# Fitting a small helical binder to an NPCBM/NEW2 domain

How does a protein grip a surface that water already serves well? The target, an NPCBM/NEW2 domain-containing protein from Streptomyces griseomycini, offers a site of short strands and loops where acids, amides and backbone groups lie among a few nonpolar side chains. Covering a nonpolar group releases water profitably, but burying a polar one carries a cost unless it finds a new partner.

The target sequence: MDVADLNFTGDNWVQGAWTLGGRKYEKSLAWVNACNEEESVVISLPDAYHRFTAQVGLNEPSDDRDHEGVTDFDVYADLNMDKRADSDELVASKGVTFDKPGAIETNDLQGARQIILAAHTDSCGGTPLVWGNPKVS

The starting minibinder, 66 residues long: MDYEKLLEKMSKEEQYELGVIYMQYYMGKPNMSKESIKKQYADASDKQFRKVLAIMIKKLLKKLAQ

All structures here are computed, and all binding outcomes are predicted from them rather than measured. Each round edits the working design, the best binder so far. Residues belong to the binder unless identified as the target's.

## Round 1

What happens when Tyr22Phe/Asp43Leu/Gln48Leu removes polar groups from the interface? The modelled interaction gets stronger, and all three edits enter the working design.

In helix 4, Gln48 hydrogen-bonds to the backbone of target Ala17; Leu48 gives that up but stays against target Trp18. Loop residue 43 trades a hydrogen bond to target Thr19 for packing, while Phe22 in helix 2 still meets target Asn33. Nonpolar cover for the strands plausibly outweighs the lost polar bonds, though no edit is tested alone.

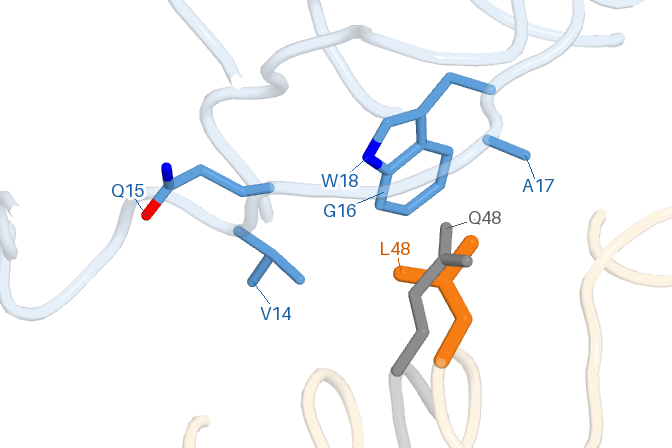
Gln48Leu near target Ala17 and Trp18, with the old side chain gray, the new one orange and target residues blue. These views use one predicted model apiece and draw its polar contacts as dashes; the text goes by what most predictions agree on, which may be fewer bonds.

## Round 2

How does the design respond to Leu18Ala/Leu48Glu/Lys51Ala? Its modelled interaction weakens, so the edits are dropped.

Glu48 recovers the backbone bond to target Ala17 but brings a charge against target Trp18, where shedding water may be costly. Ala51 still touches target Val14, with less side chain to offer. Binder position 18 has no lasting target contact either way.

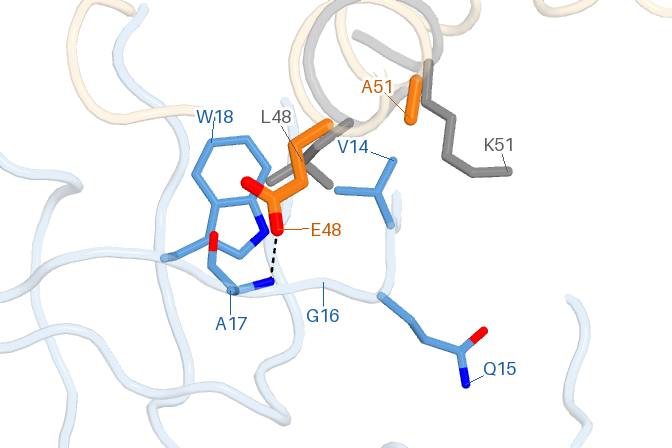
Leu48Glu/Lys51Ala beside the target stretch from Val14 to Trp18.

## Round 3

What should we expect from Gln40Lys/Ala44Leu/Ile55Asn? The modelled interaction becomes far weaker, and the working design stands.

Beforehand, Gln40 in helix 3 rests on target Thr127, Ile55 in helix 4 lies against target Asn12 and Val32, and loop residue Ala44 has no steady partner. The variant cannot be placed reliably, so there are no new contacts to explain the loss.

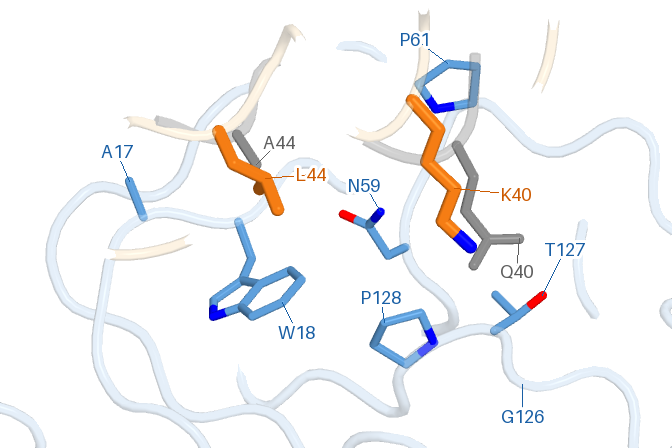
Gln40Lys/Ala44Leu with target Trp18, Pro61 and Thr127.

## Round 4

Does Met27Leu/Ser36Asp/Gln40Met help or hurt? It weakens the modelled interaction greatly and is discarded.

Met27 in helix 2 originally grazes the target loops around Cys35 and Cys124, and Ser36 in helix 3 grazes target Ser62. An aspartate there might be repelled by nearby target Asp63 and Asp64, but without a dependable bound structure that remains a guess.

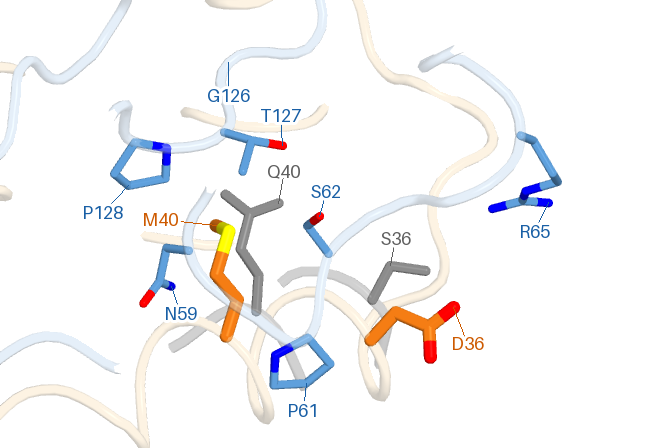
Ser36Asp/Gln40Met near target Ser62, Arg65 and Thr127.

## Round 5

And if that aspartate comes in different company, as Met32Pro/Ser36Asp/Gln40Leu? Again the modelled interaction is much weaker, and nothing is kept.

Loop residue Met32 only brushes target Asp64, though proline could restrict the loop's shape. Leu40 removes the amide beside target Thr127. No trustworthy placement emerges. Ser36Asp is a suspect, but both rounds containing it also alter position 40.

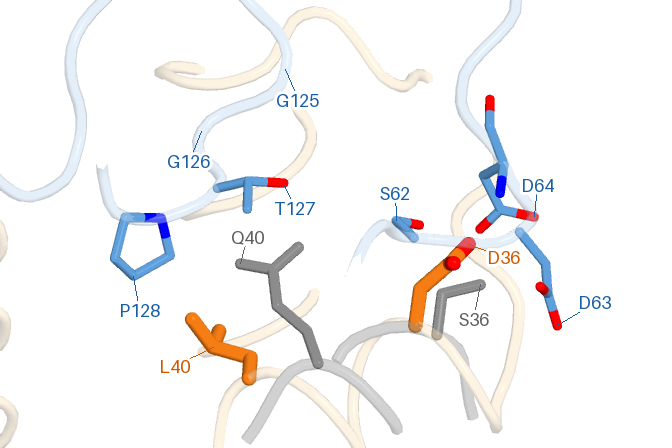
Ser36Asp/Gln40Leu laid onto the earlier design's pose, near target Ser62, Asp63 and Thr127.

## Round 6

What comes of Met32Asn/Lys39Tyr/Tyr41Ile? A far weaker modelled interaction, leaving the working design unchanged.

In helix 3, Lys39 forms a salt bridge with target Asp63, and Tyr41 leans on target Pro128. Tyrosine cannot supply lysine's charge, and isoleucine lacks the flat face that aromatic rings present to proline. Either loss could matter, although the variant's position is too uncertain to tell.

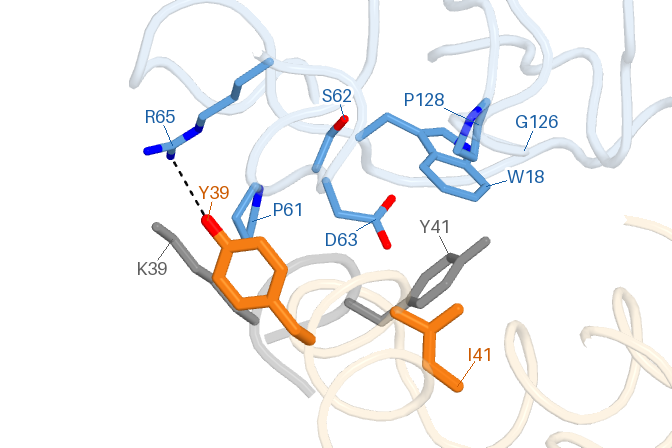
Lys39Tyr/Tyr41Ile with target Trp18, Asp63 and Pro128.

## Round 7

Where does Met27Leu/Gln40Met/Leu48Gln take us? The modelled interaction gets weaker, and the edits are set aside.

Leu27 settles against target Cys35, and Met40 spreads along the target from Gly126 to Pro128. Gln48 regains its bond to target Ala17, but both it and Val52 lose contact with target Trp18. Uncovering that ring may cost more than the added contacts repay.

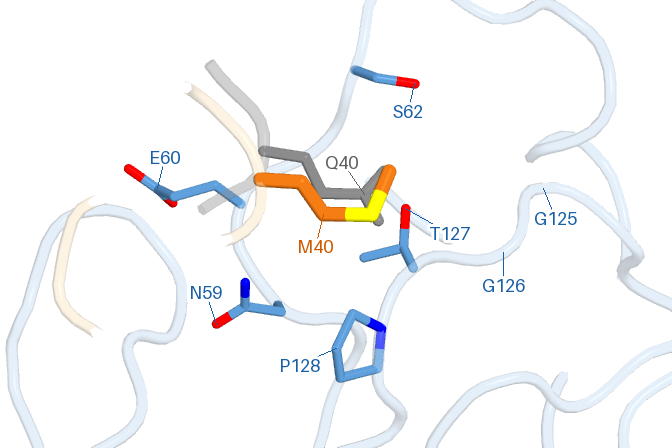
Gln40Met beside target Asn59, Gly126, Thr127 and Pro128.

## Round 8

Which way does Val20Ala/Lys47Ala/Ile55Asn move the design? Toward a stronger modelled interaction, and all three edits carry forward.

Where Ile55 simply rests on target Asn12 and Val32, Asn55 hydrogen-bonds to target Asn12, Asn33 and the Asp11 backbone while still touching Val32. An amide both donates and accepts hydrogen bonds, which seems to suit this polar corner. Val52 also gains a backbone bond to target Asn33. Positions 20 and 47 make no steady target contact, but indirect contributions cannot be excluded, especially as Asn55 also appears in the losing variant of round 3.

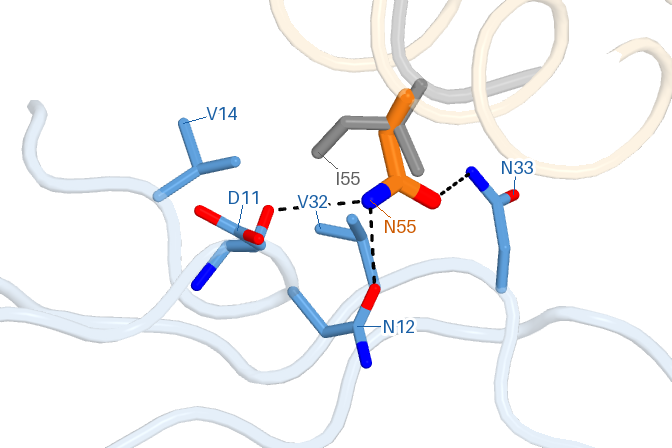
Ile55Asn among target Asp11, Asn12, Val32 and Asn33.

## Round 9

How does Gln40His/Leu43Gln/Leu48Val fare? The modelled interaction weakens sharply, so the working design stays.

His40 finds a backbone bond at target Pro61. Gln43 hydrogen-bonds to target Thr19 but loses leucine's packing against that proline, and Val48 meets target Trp18 with a shorter side chain. Perhaps the new bonds cannot compensate for thinner nonpolar cover.

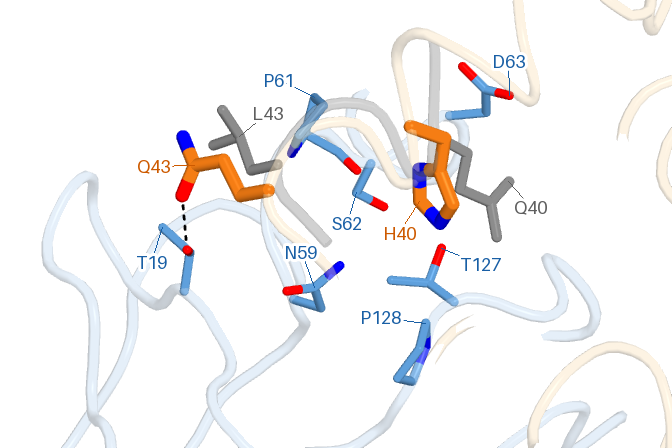
Gln40His/Leu43Gln near target Thr19, Pro61 and Thr127.

## Round 10

What is the effect of Phe22Ile/Lys29Ser/Gln40Arg? The result is a weaker modelled interaction, and it is not retained.

Arg40 hydrogen-bonds to target Thr127 and the Gly125 backbone, in a loop that glutamine only skims. However, Ile22 loses target Asn33, and loop residue Ser29 loses lysine's salt bridge to target Asp66. Those losses may dominate, or arginine may carry a cost of its own.

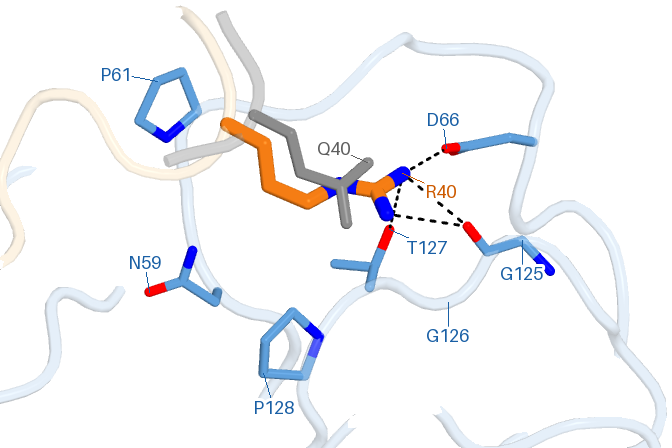
Gln40Arg with target Asn59, Gly125 and Thr127.

## Round 11

Suppose the edits are Phe22Tyr/Met27Leu/Lys59Val: what then? The modelled interaction gets much weaker, and all are rejected.

Tyr22 keeps its contact with target Asn33, but Leu27 lets go of it, and Val59 in helix 4 cannot make lysine's hydrogen bond to its backbone. Val52 also loses its bond to that residue, as does Asn55 to target Asn12. The network around these asparagines appears to loosen as a whole.

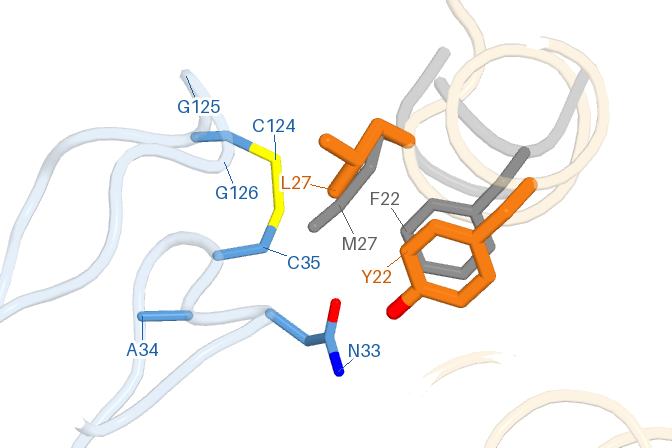
Phe22Tyr/Met27Leu beside target Asn33, Cys35 and Cys124.

## Round 12

Is Met23Lys/Gln40Arg/Leu48Ile a gain or a loss? A large loss: the modelled interaction is far weaker, and the edits go no further.

Lys23 in helix 2 and Arg40 turn glancing contacts into hydrogen bonds to the backbone of target Gly125, and Arg40 pairs with target Asp64. Ile48 still touches target Trp18, but Val52 leaves it, and packing against target Cys35 and Cys124 falls away. Crowding positive charges at one loop may be unfavorable, though the contacts do not clearly explain so large a drop.

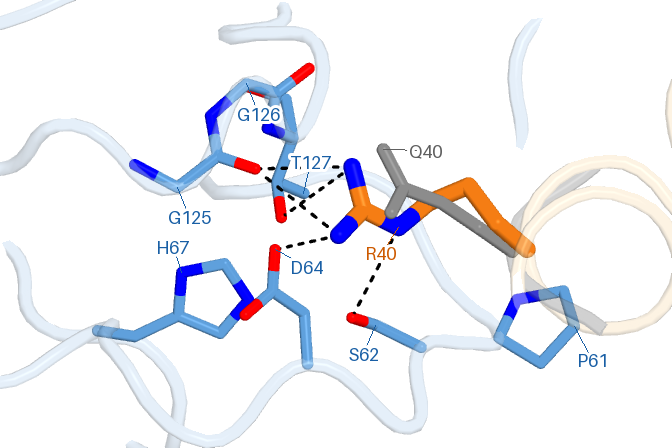
Gln40Arg near target Asp64, Gly125 and Thr127.

## Round 13

What does Met27Thr/Lys29Val/Lys59Gln do? The modelled interaction stays about level, so the working design is not replaced.

Thr27 holds on to target Cys35, Val29 exchanges the salt bridge with target Asp66 for packing against target Arg65, and Gln59 hydrogen-bonds to target Asn33. Met23 and Tyr26 move onto that asparagine as positions 22 and 27 leave it. Gains and losses seem to balance.

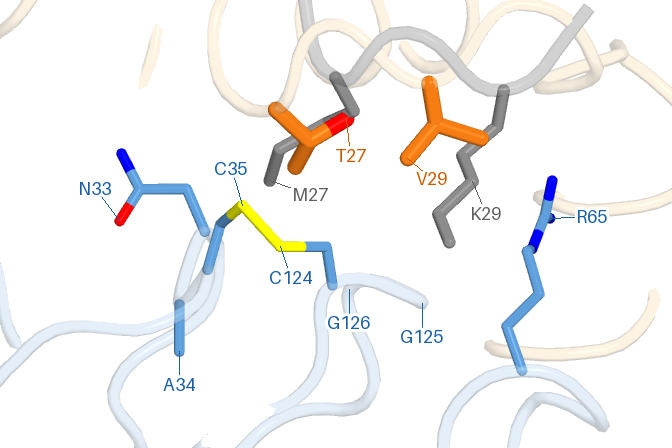
Met27Thr/Lys29Val with target Cys35, Arg65 and Cys124.

## Round 14

What about Gln40Arg/Lys51Tyr/Lys59Asn? This set makes the modelled interaction far weaker and is dropped.

In the working design, Lys51 lies against target Val14 and Lys59 reaches the backbone of target Asn33. Tyrosine might be too broad for the first role and asparagine too short for the second, but the variant has no reliable placement against which to check.

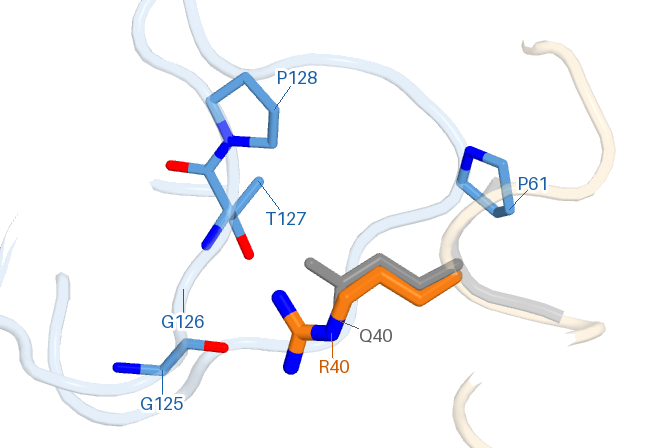
Gln40Arg laid onto the earlier design's pose, beside target Pro61, Gly125 and Thr127.

## Round 15

How does the interface take Met23Gln/Gln40Val/Leu48Asn? The modelled interaction weakens greatly, and none of the edits survives.

Met23 and Gln40 make only light contact, whereas Leu48 sits against target Trp18. Putting a small polar amide beside that ring is a plausible cause, although the new contacts cannot be determined.

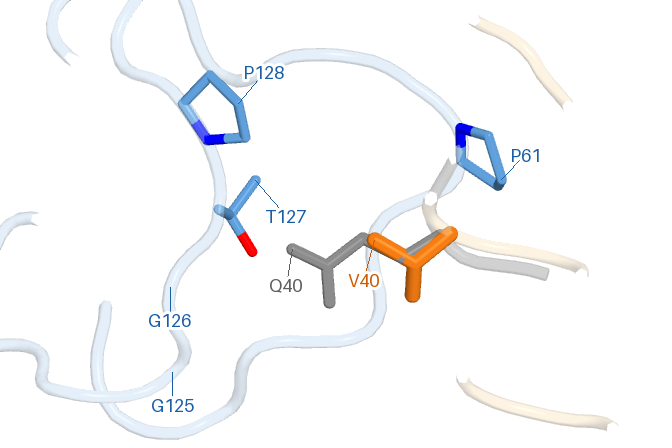
Gln40Val superimposed on the earlier design's pose, near target Pro61, Thr127 and Pro128.

## Round 16

What follows from Met27Arg/Val52Thr/Lys59Glu? A much weaker modelled interaction, so the working design holds.

All three original residues engage target Asn33, and Val52 also touches target Trp18. Glutamate cannot donate lysine's hydrogen bond and might be repelled by target Glu37, while the other edits make packing residues more polar. With no convincing bound arrangement, these remain possibilities.

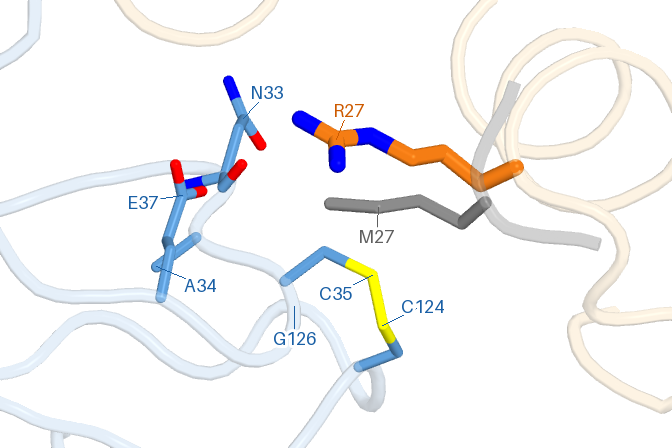
Met27Arg laid onto the earlier design's pose, among target Asn33, Cys35 and Glu37.

## Round 17

How does Gln40Lys/Ala42Ser/Ala44Leu turn out? The modelled interaction gets stronger, and this becomes the working design.

Lys40 replaces glutamine's loose contacts with hydrogen bonds to target Thr127 and the Gly125 backbone. Leu44 reaches target Trp18, which alanine does not, although Val52 leaves the ring. Ser42, like alanine, merely brushes target Pro61. A long donor for the loop and a nonpolar partner for the ring could each contribute.

Notice that every edit from round 3 is now present. Only Val20Ala, Ala42Ser and Lys47Ala separate the two designs, so context matters in ways the contacts do not explain.

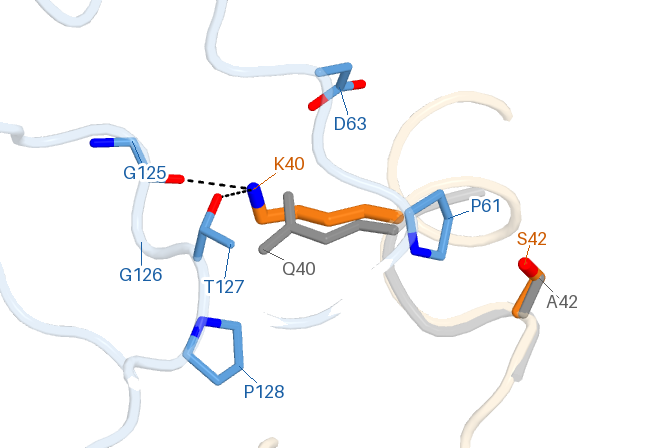
Gln40Lys/Ala42Ser with target Pro61, Gly125 and Thr127.

## Round 18

What changes with Ser42Lys/Leu44Ala/Leu48Gln? The modelled interaction becomes far weaker, and the edits are discarded.

Ala44 loses target Trp18. Gln48 still touches the ring and bonds to the backbone of target Ala17, while Lys42 stays at the fringe of target Pro61. Removing both leucines from the tryptophan is the likeliest explanation.

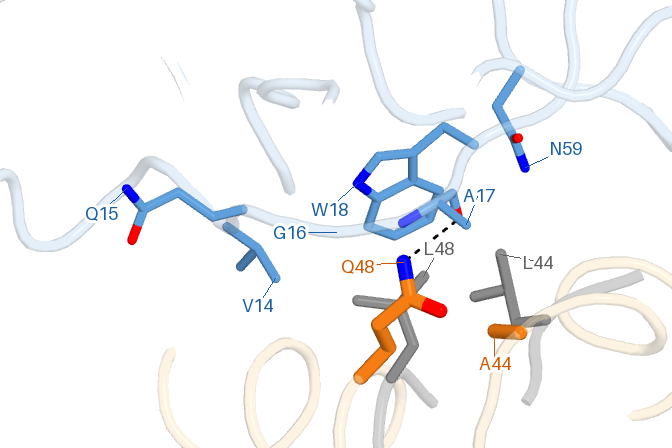
Leu44Ala/Leu48Gln beside target Gly16, Ala17 and Trp18.

## Round 19

What does Met23Ser/Met27Trp/Met56Tyr bring? It leaves the modelled interaction much weaker and is not adopted.

Met23 hardly reaches target Gly125, but Met27 fits among target Asn33, Cys35 and Cys124, and Met56 in helix 4 also meets that asparagine. Rigid rings may not fit where flexible methionines do, though the variant cannot be positioned well enough to show a clash.

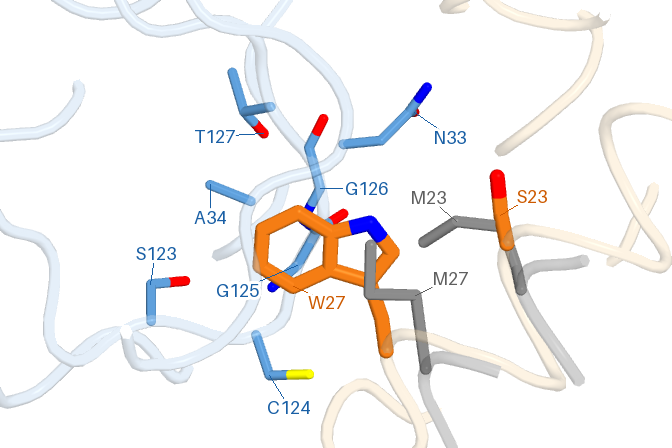
Met23Ser/Met27Trp laid onto the earlier design's pose, near target Asn33, Cys124 and Gly125.

## What does this target want?

The best design is the one from round 17, with a confidently predicted interface and a modelled interaction far stronger than at the start. It carries Val20Ala/Tyr22Phe/Gln40Lys/Ala42Ser/Asp43Leu/Ala44Leu/Lys47Ala/Gln48Leu/Ile55Asn.

Its sequence: MDYEKLLEKMSKEEQYELGAIFMQYYMGKPNMSKESIKKKYSLLSDALFRKVLANMIKKLLKKLAQ

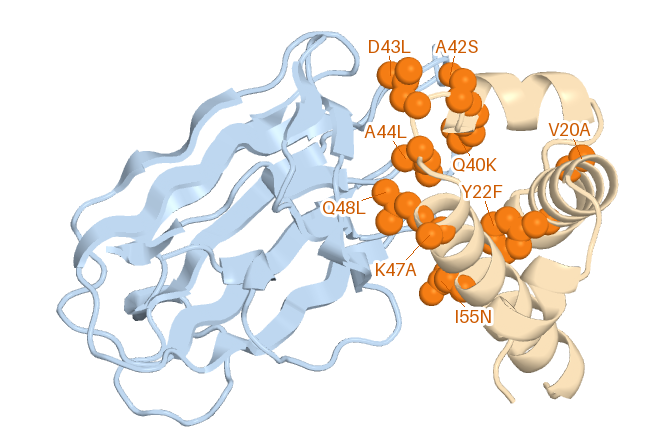
The whole final complex, with the target pale blue, the binder pale orange and side chains that differ from the start as orange spheres.

The predictions favor nonpolar cover on and beside the strands: leucines at 44 and 48 against target Trp18, leucine at 43 over target Thr19 and Pro61, and tyrosine at 41 against target Pro128.

In the target's loops, they favor well-placed hydrogen bonds. Asparagine at 55 serves target Asp11, Asn12 and Asn33, lysine at 40 serves target Gly125 and Thr127, and a long donor at 59, lysine or perhaps glutamine, reaches target Asn33. Phe22, Met27 and Met56 pack around that same asparagine. The salt bridge from Lys29 appears replaceable.

The predictions disfavor variants with polar or beta-branched residues at 48, aspartate at 36, arginine at 40, or bulkier residues at 27 and 56. Because every edit comes with others, these are patterns rather than isolated effects. Above all, they argue against buying an extra hydrogen bond at the price of the nonpolar cover on target Trp18 or the network around target Asn33.